# Interface mutations in a nanobody designed against a probable 2-phosphosulfolactate phosphatase

The starting design is a 126-residue nanobody whose three CDR loops meet a patch of helices and loops on a probable 2-phosphosulfolactate phosphatase. All structures and outcomes here are computed, and none rests on a binding measurement.

Target sequence: MSDPLSGRKPATVDVVFAPDLVPFADLTEKVVVAIDILRATSTITTALANGAASVTPVLTPAEAFSAAKRQANTLCCGERKGRKVDGFSLGNSPREFTPENIANKHLVTTTTNGTRTIRACLAAKHLLLGSFLNRLAVVKFIQDAKSDVVFVCAGRVGQFCTEDSVFAGACLSFLSSWQLSDAAKTALLLYQHHQADLLTMLKQCDHGRYLVSIDLAEDLDFCAQVDLYPIVPQMIDGRIRQKTIDT

Starting nanobody: QVQLVESGGGLVQAGDSLRLSCAASGRTSRIKASGWFRQALGKEREFVAVIYRAAGITYYTDSVKGRFTISRDNAKNTVYLQMNSLKPEDTAVYYCARSTYANLRRNRKPDGYEYWGQGTQVTVSS

Predicted starting complex, target first:
């Protein structure tokens, strides 16, 4: 059975369900969307939407402290085991990243899974951050780029997590002209199952239950908001910023 | 340090079209949202439309959906409001605004914008 359009290949979409699988994916010349719904990419998106000048992901608290000492107007942010690192200005609750706290400041952030995942995707042509908060903006970027796409999930402790894959599926529901891999088809089915009530999905997933257990349930309500922030955070020269238009 | 200048207002008849322009000068690199507001006599300034830098995403107040289109020309640092099928209730002073925020809740309110134009009058007669 031959495809009469075989000389015109549609762009492809793949999903990498956990960061340890990234070395088996080819990210070069592709749009890559890094995903950590609870909470890293949701929080970074919030910070940039509310006026942070940039967000630099680092792997350890020591790196964060060092980076902040080298640059004026810089705050250390992030978490270990869900809680703010001792000595940091902010944790990883998106609700902390208000204009009053972060406008015009540089942020250096480290999180358990998210910053490692973002750093693992540097081979991408365009490395974007995705969350439900900026879902439509990410989708429109992908549609305009008309390029192969890989969604990369941070997962939970190196393994699959529901919420990251559901977000990838939410984006895929707008990409019907792309050729979906088996992983992408799976993520789309997961989204279709949960689409009517994303908040309940977040409350039922393993990391959502953990966040509730440490009194961070309100972060789930926040991260479940859809399309509040029409921005596309992009990794550019080691920093995450809203993409600027040339000149 | 952003200056905004509106143009294109005037007197038209119901059913007519009009295009407003908002040219920006100064330091525009941090602008994430460009909006239009209007203020009818004796009323508060109300949201009309917004266009975001990210992918040209737009939102409109319900009363203008399908009739008004916001757009931008990045080369000219200009934002437009195309107003079709104008009604007498569209009569107002129209203001353009620009914001360093990309927050849909803030950008539907005047206090979500740092920079404003002087306003241009649009009058729609029966």

Numbering is sequential along each chain. In CDR1, Arg30 hydrogen-bonds to target Asn104, and Lys32 to the backbone of target Leu48. CDR2 spans the target's helix around Lys140 and its loop at Pro230 and Ile231. CDR3 forms backbone hydrogen bonds with target Ala49 and Leu228. Each variant is made from, and compared with, the best design so far, called the template.

## 1. Tyrosine 101 to lysine

The tyrosine 101 to lysine change seems to hurt predicted binding badly. In the template, this CDR3 ring rests against target Asn50 and Pro99. The variant cannot be placed reliably, so its contacts are unknown. A flexible, charged chain probably substitutes poorly for a flat aromatic face against proline.

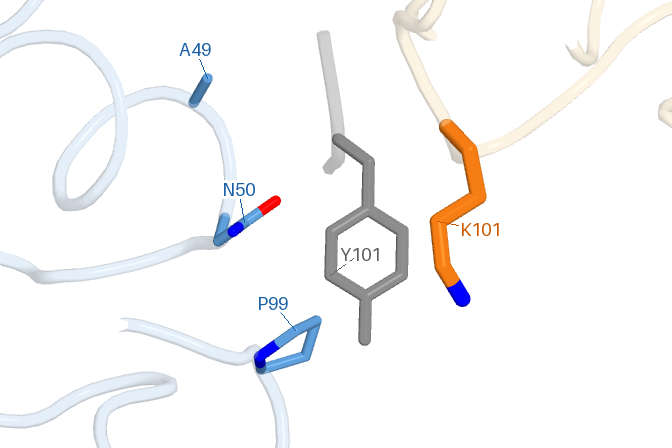
Tyrosine 101 to lysine near target Ala49, Asn50 and Pro99, with the old side chain gray, the new one orange and target residues blue. Throughout, dashed lines are the polar contacts of just the one model drawn; the discussion ignores those that don't recur across predictions.

## 2. Alanine 55 to valine

As far as predicted binding goes, alanine 55 to valine is beneficial. This CDR2 alanine touches only target Lys140, whereas valine also reaches Ala137 and Phe141 in the same helix. Binder Arg53 and Ala54 gain contacts with target Thr244 and Gln242, respectively, while binder Ile57 leaves target Pro230. The two added methyl groups likely fill nonpolar space beside the helix. This variant becomes the template.

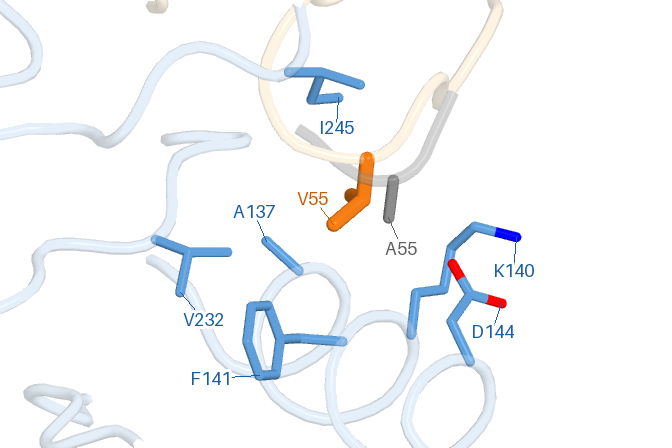
Alanine 55 to valine, with target Ala137, Lys140 and Phe141.

## 3. Alanine 102 to arginine

By the model's reckoning, the alanine 102 to arginine variant is a much weaker binder than the template. The CDR3 alanine sits against target Pro230 and forms a backbone hydrogen bond with target Ala49. Arginine keeps Pro230 and reaches Ile231, but the hydrogen bond disappears and binder Arg53, Ala54 and Val55 each lose a contact. Its bulk may push both loops out of position.

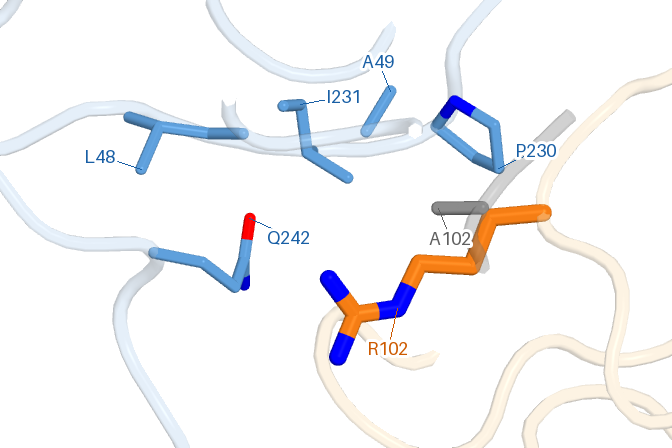
Alanine 102 to arginine, with target Ala49, Pro230 and Ile231.

## 4. Valine 55 to leucine

Mutating valine 55 to leucine gives a far worse predicted binder. Leucine retains target Lys140 and Phe141 but loses Ala137. Binder Ala54 parts from target Gln242, and binder Ile57 trades target Leu136 for Pro230. Since both side chains are nonpolar, shape is the likely cause: the space appears to suit valine but not a longer residue.

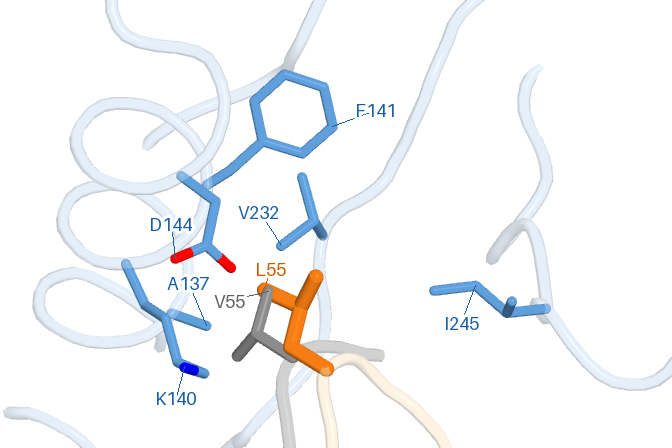
Valine 55 to leucine, with target Ala137, Lys140 and Phe141.

## 5. Tyrosine 52 to leucine

The tyrosine 52 to leucine change appears highly damaging in the prediction. The CDR2 tyrosine lies against target Pro230, and with leucine the complex has no dependable arrangement. Aromatic rings pair well with proline, and a branched aliphatic chain may be unable to reproduce that fit.

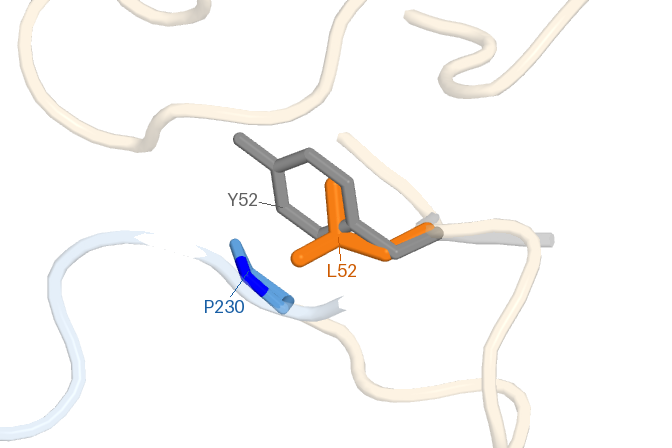
Tyrosine 52 to leucine beside target Pro230, with the variant laid onto the template's pose.

## 6. Lysine 32 to leucine

For computed binding, lysine 32 to leucine is favorable. In the current template this CDR1 lysine lies against target Gln242, without its initial hydrogen bond, and leucine keeps that contact. Binder Arg30, Arg53 and Ile57 settle against target Asn104, Gln242 and Pro230, respectively, while Ala54, Val55 and Ile57 each give up a contact. These exchanges do not clearly explain the gain, but leucine may avoid the cost of partly burying an unpaired charge. The mutation is carried forward.

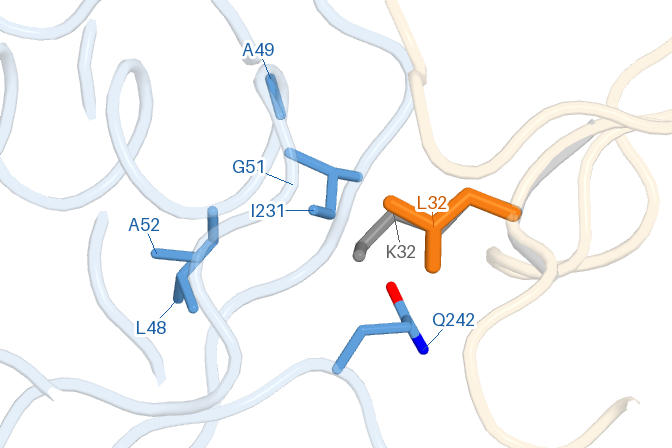
Lysine 32 to leucine, with target Leu48, Ala49, Ile231 and Gln242.

## 7. Arginine 105 to lysine

The model rates the arginine 105 to lysine variant about as good a binder as the template. Both side chains at this CDR3 position hydrogen-bond to target Gln225 and lie along Leu228, as suits two long, positive residues. Binder Arg53 loses target Gln242 at no evident cost. Arginine stays.

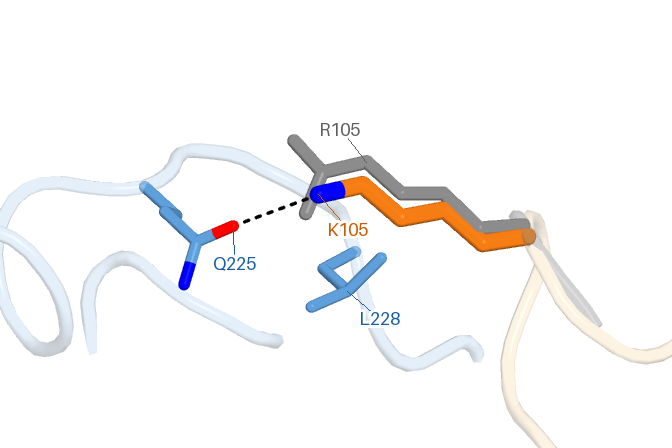
Arginine 105 to lysine, with target Gln225 and Leu228.

## 8. Arginine 105 to threonine

Arginine 105 to threonine brings no appreciable change in predicted binding. The shorter threonine gives up the hydrogen bond to target Gln225 and only grazes Leu228. Arginine's contacts therefore seem to contribute little, and the template is unchanged.

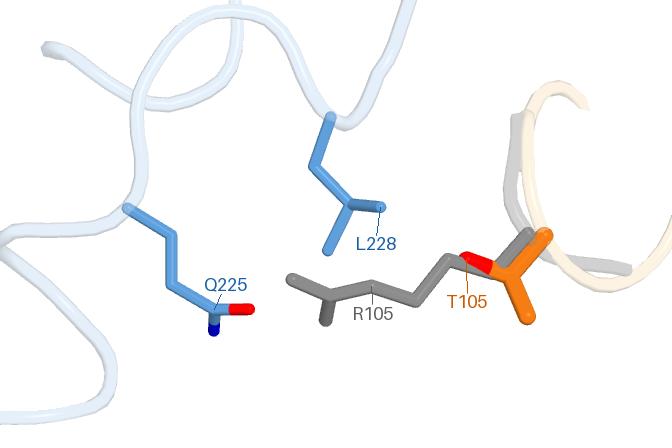
Arginine 105 to threonine, with target Gln225 and Leu228.

## 9. Leucine 32 to arginine

The leucine 32 to arginine change seems to weaken modelled binding sharply. Arginine still touches target Gln242, but binder Arg53 no longer does. Binder Ile57 exchanges target Lys140 and Pro230 for Leu136, and binder Val55 regains target Ala137. Leucine outperforms both lysine and arginine, suggesting that this site disfavors long, positively charged side chains.

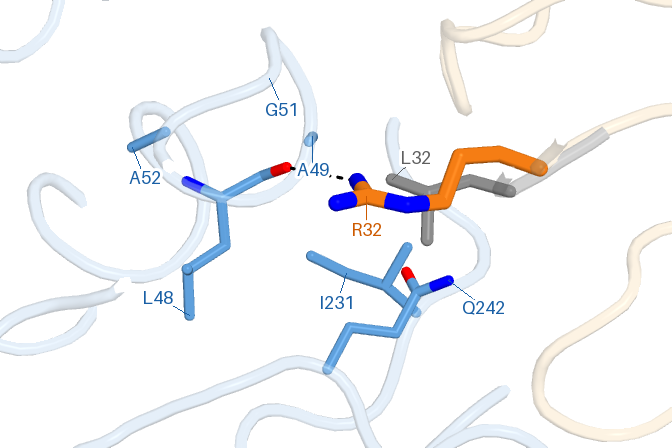
Leucine 32 to arginine, with target Leu48, Ala49, Ile231 and Gln242.

## 10. Serine 29 to threonine

As far as predicted binding goes, serine 29 to threonine is neutral. Either residue at this CDR1 position merely brushes target Thr244, so the extra methyl group probably finds little to bury. Serine is retained.

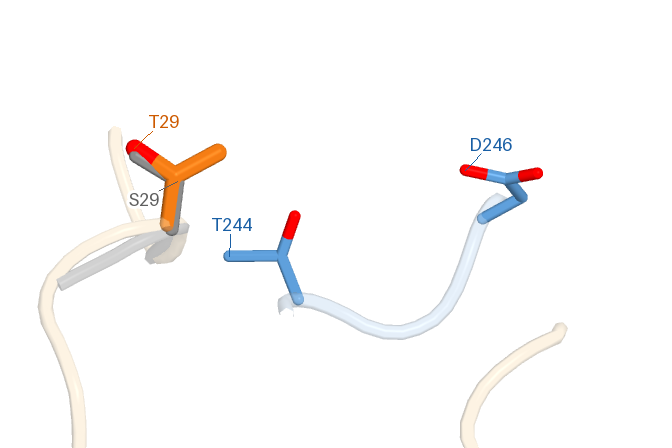
Serine 29 to threonine, with target Thr244 and Asp246.

## 11. Serine 29 to lysine

By the model's estimate, the serine 29 to lysine variant binds about as well as the template. Lysine is likewise only in glancing contact with target Thr244 and forms no salt bridge to nearby Asp246. Binder Arg30 stops resting against target Asn104. Position 29 appears peripheral, and the mutation is not adopted.

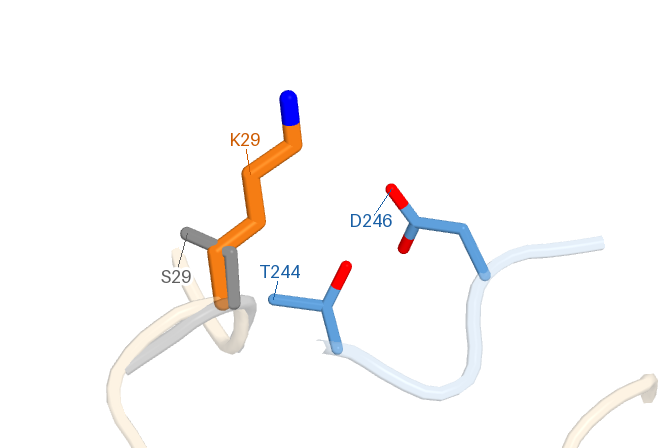
Serine 29 to lysine, with target Thr244 and Asp246.

## 12. Tyrosine 52 to aspartate

Tyrosine 52 to aspartate yields a much poorer predicted binder. The ring that covers target Pro230 gives way to a short, charged group, and the nanobody's placement becomes uncertain. Together with the leucine result, this points to a need for tyrosine's size or aromatic surface.

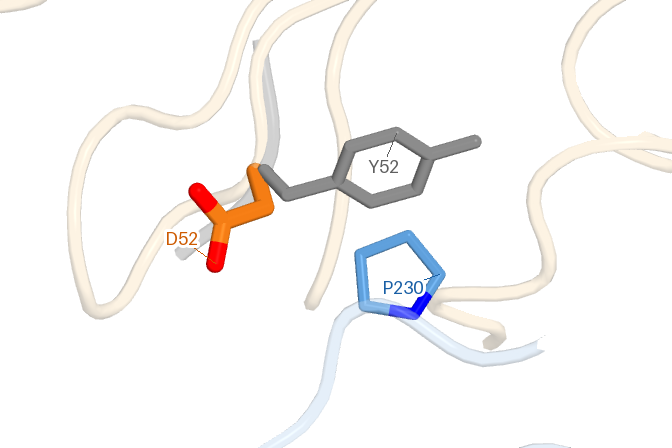
Tyrosine 52 to aspartate beside target Pro230, with the variant laid onto the template's pose.

## 13. Arginine 105 to glutamate

The arginine 105 to glutamate change seems to do essentially nothing to computed binding. Glutamate remains against target Leu228 but lacks the hydrogen bond to Gln225. Tolerance of a charge reversal suggests that the side chain's tip is largely exposed to solvent. The template keeps arginine.

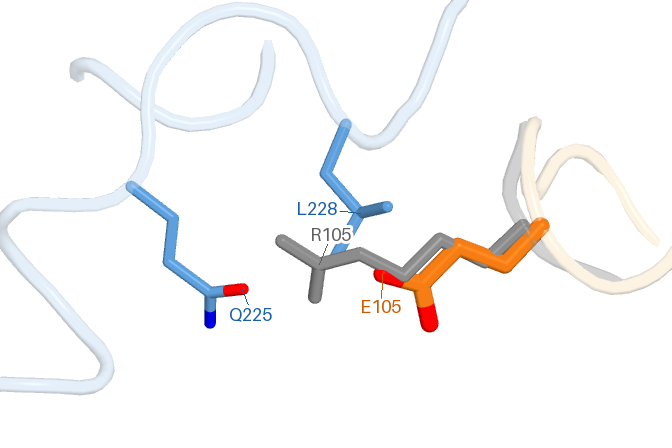
Arginine 105 to glutamate, with target Gln225 and Leu228.

## 14. Valine 55 to serine

In terms of predicted binding, valine 55 to serine is strongly detrimental. Valine nestles against target Lys140 and Phe141. Serine instead hydrogen-bonds to Lys140 through its own backbone and to the backbone of target Pro230 through its hydroxyl. Binder Leu32 and Arg53 lose target Gln242, and binder Ala54 loses target Ile231. The new polar bonds apparently cannot repay the lost nonpolar contact.

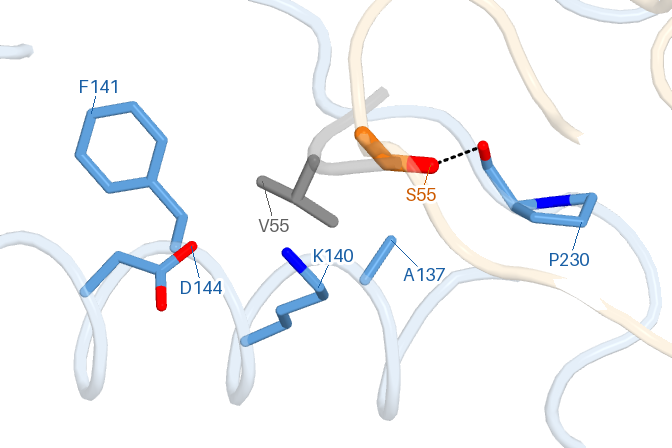
Valine 55 to serine, with target Lys140, Phe141 and Pro230.

## 15. Leucine 104 to valine

By the model's reckoning, the leucine 104 to valine variant is a stronger binder than the template. In the template, this CDR3 leucine forms a backbone hydrogen bond with target Leu228 and touches Pro230. Valine preserves both and also fits against Leu228. Its compact, beta-branched shape may sit more snugly or steady the backbone pairing. This mutation is kept.

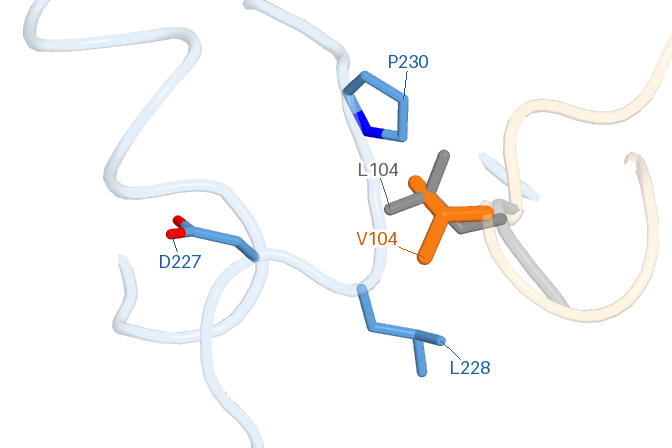
Leucine 104 to valine, with target Asp227, Leu228 and Pro230.

## Resulting design

The best design combines alanine 55 to valine, lysine 32 to leucine and leucine 104 to valine. It is predicted to bind far better than the starting nanobody, and its interface is modelled with confidence. Binder Leu32 now touches target Ala49 as well as Gln242.

Final nanobody: QVQLVESGGGLVQAGDSLRLSCAASGRTSRILASGWFRQALGKEREFVAVIYRAVGITYYTDSVKGRFTISRDNAKNTVYLQMNSLKPEDTAVYYCARSTYANVRRNRKPDGYEYWGQGTQVTVSS

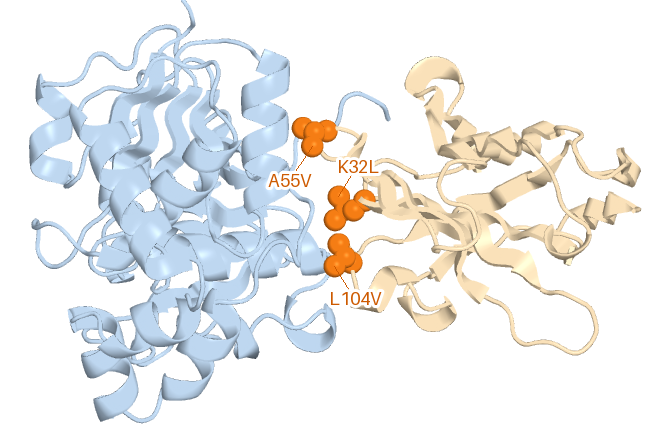
The final complex, with the target pale blue, the binder pale orange and side chains that differ from the start as orange spheres.

## What the target favors

The predictions favor a closely fitted, mostly nonpolar interface around target Pro230. Binder Tyr52 and Tyr101 are best kept as rings against target Pro230 and Pro99. Small side chains suit binder positions 102 and 104, where alanine and valine pair their backbones with target Ala49 and Leu228. Position 55 prefers valine against target Lys140 and Phe141, with smaller, longer and polar alternatives all faring worse. Position 32 prefers leucine beside target Gln242.

Binder positions 29 and 105 tolerate every substitution tried but gain nothing from them. The computed results argue against removing either tyrosine ring, placing long positive side chains at 32 or 102, and trading nonpolar contact for hydrogen bonds at 55.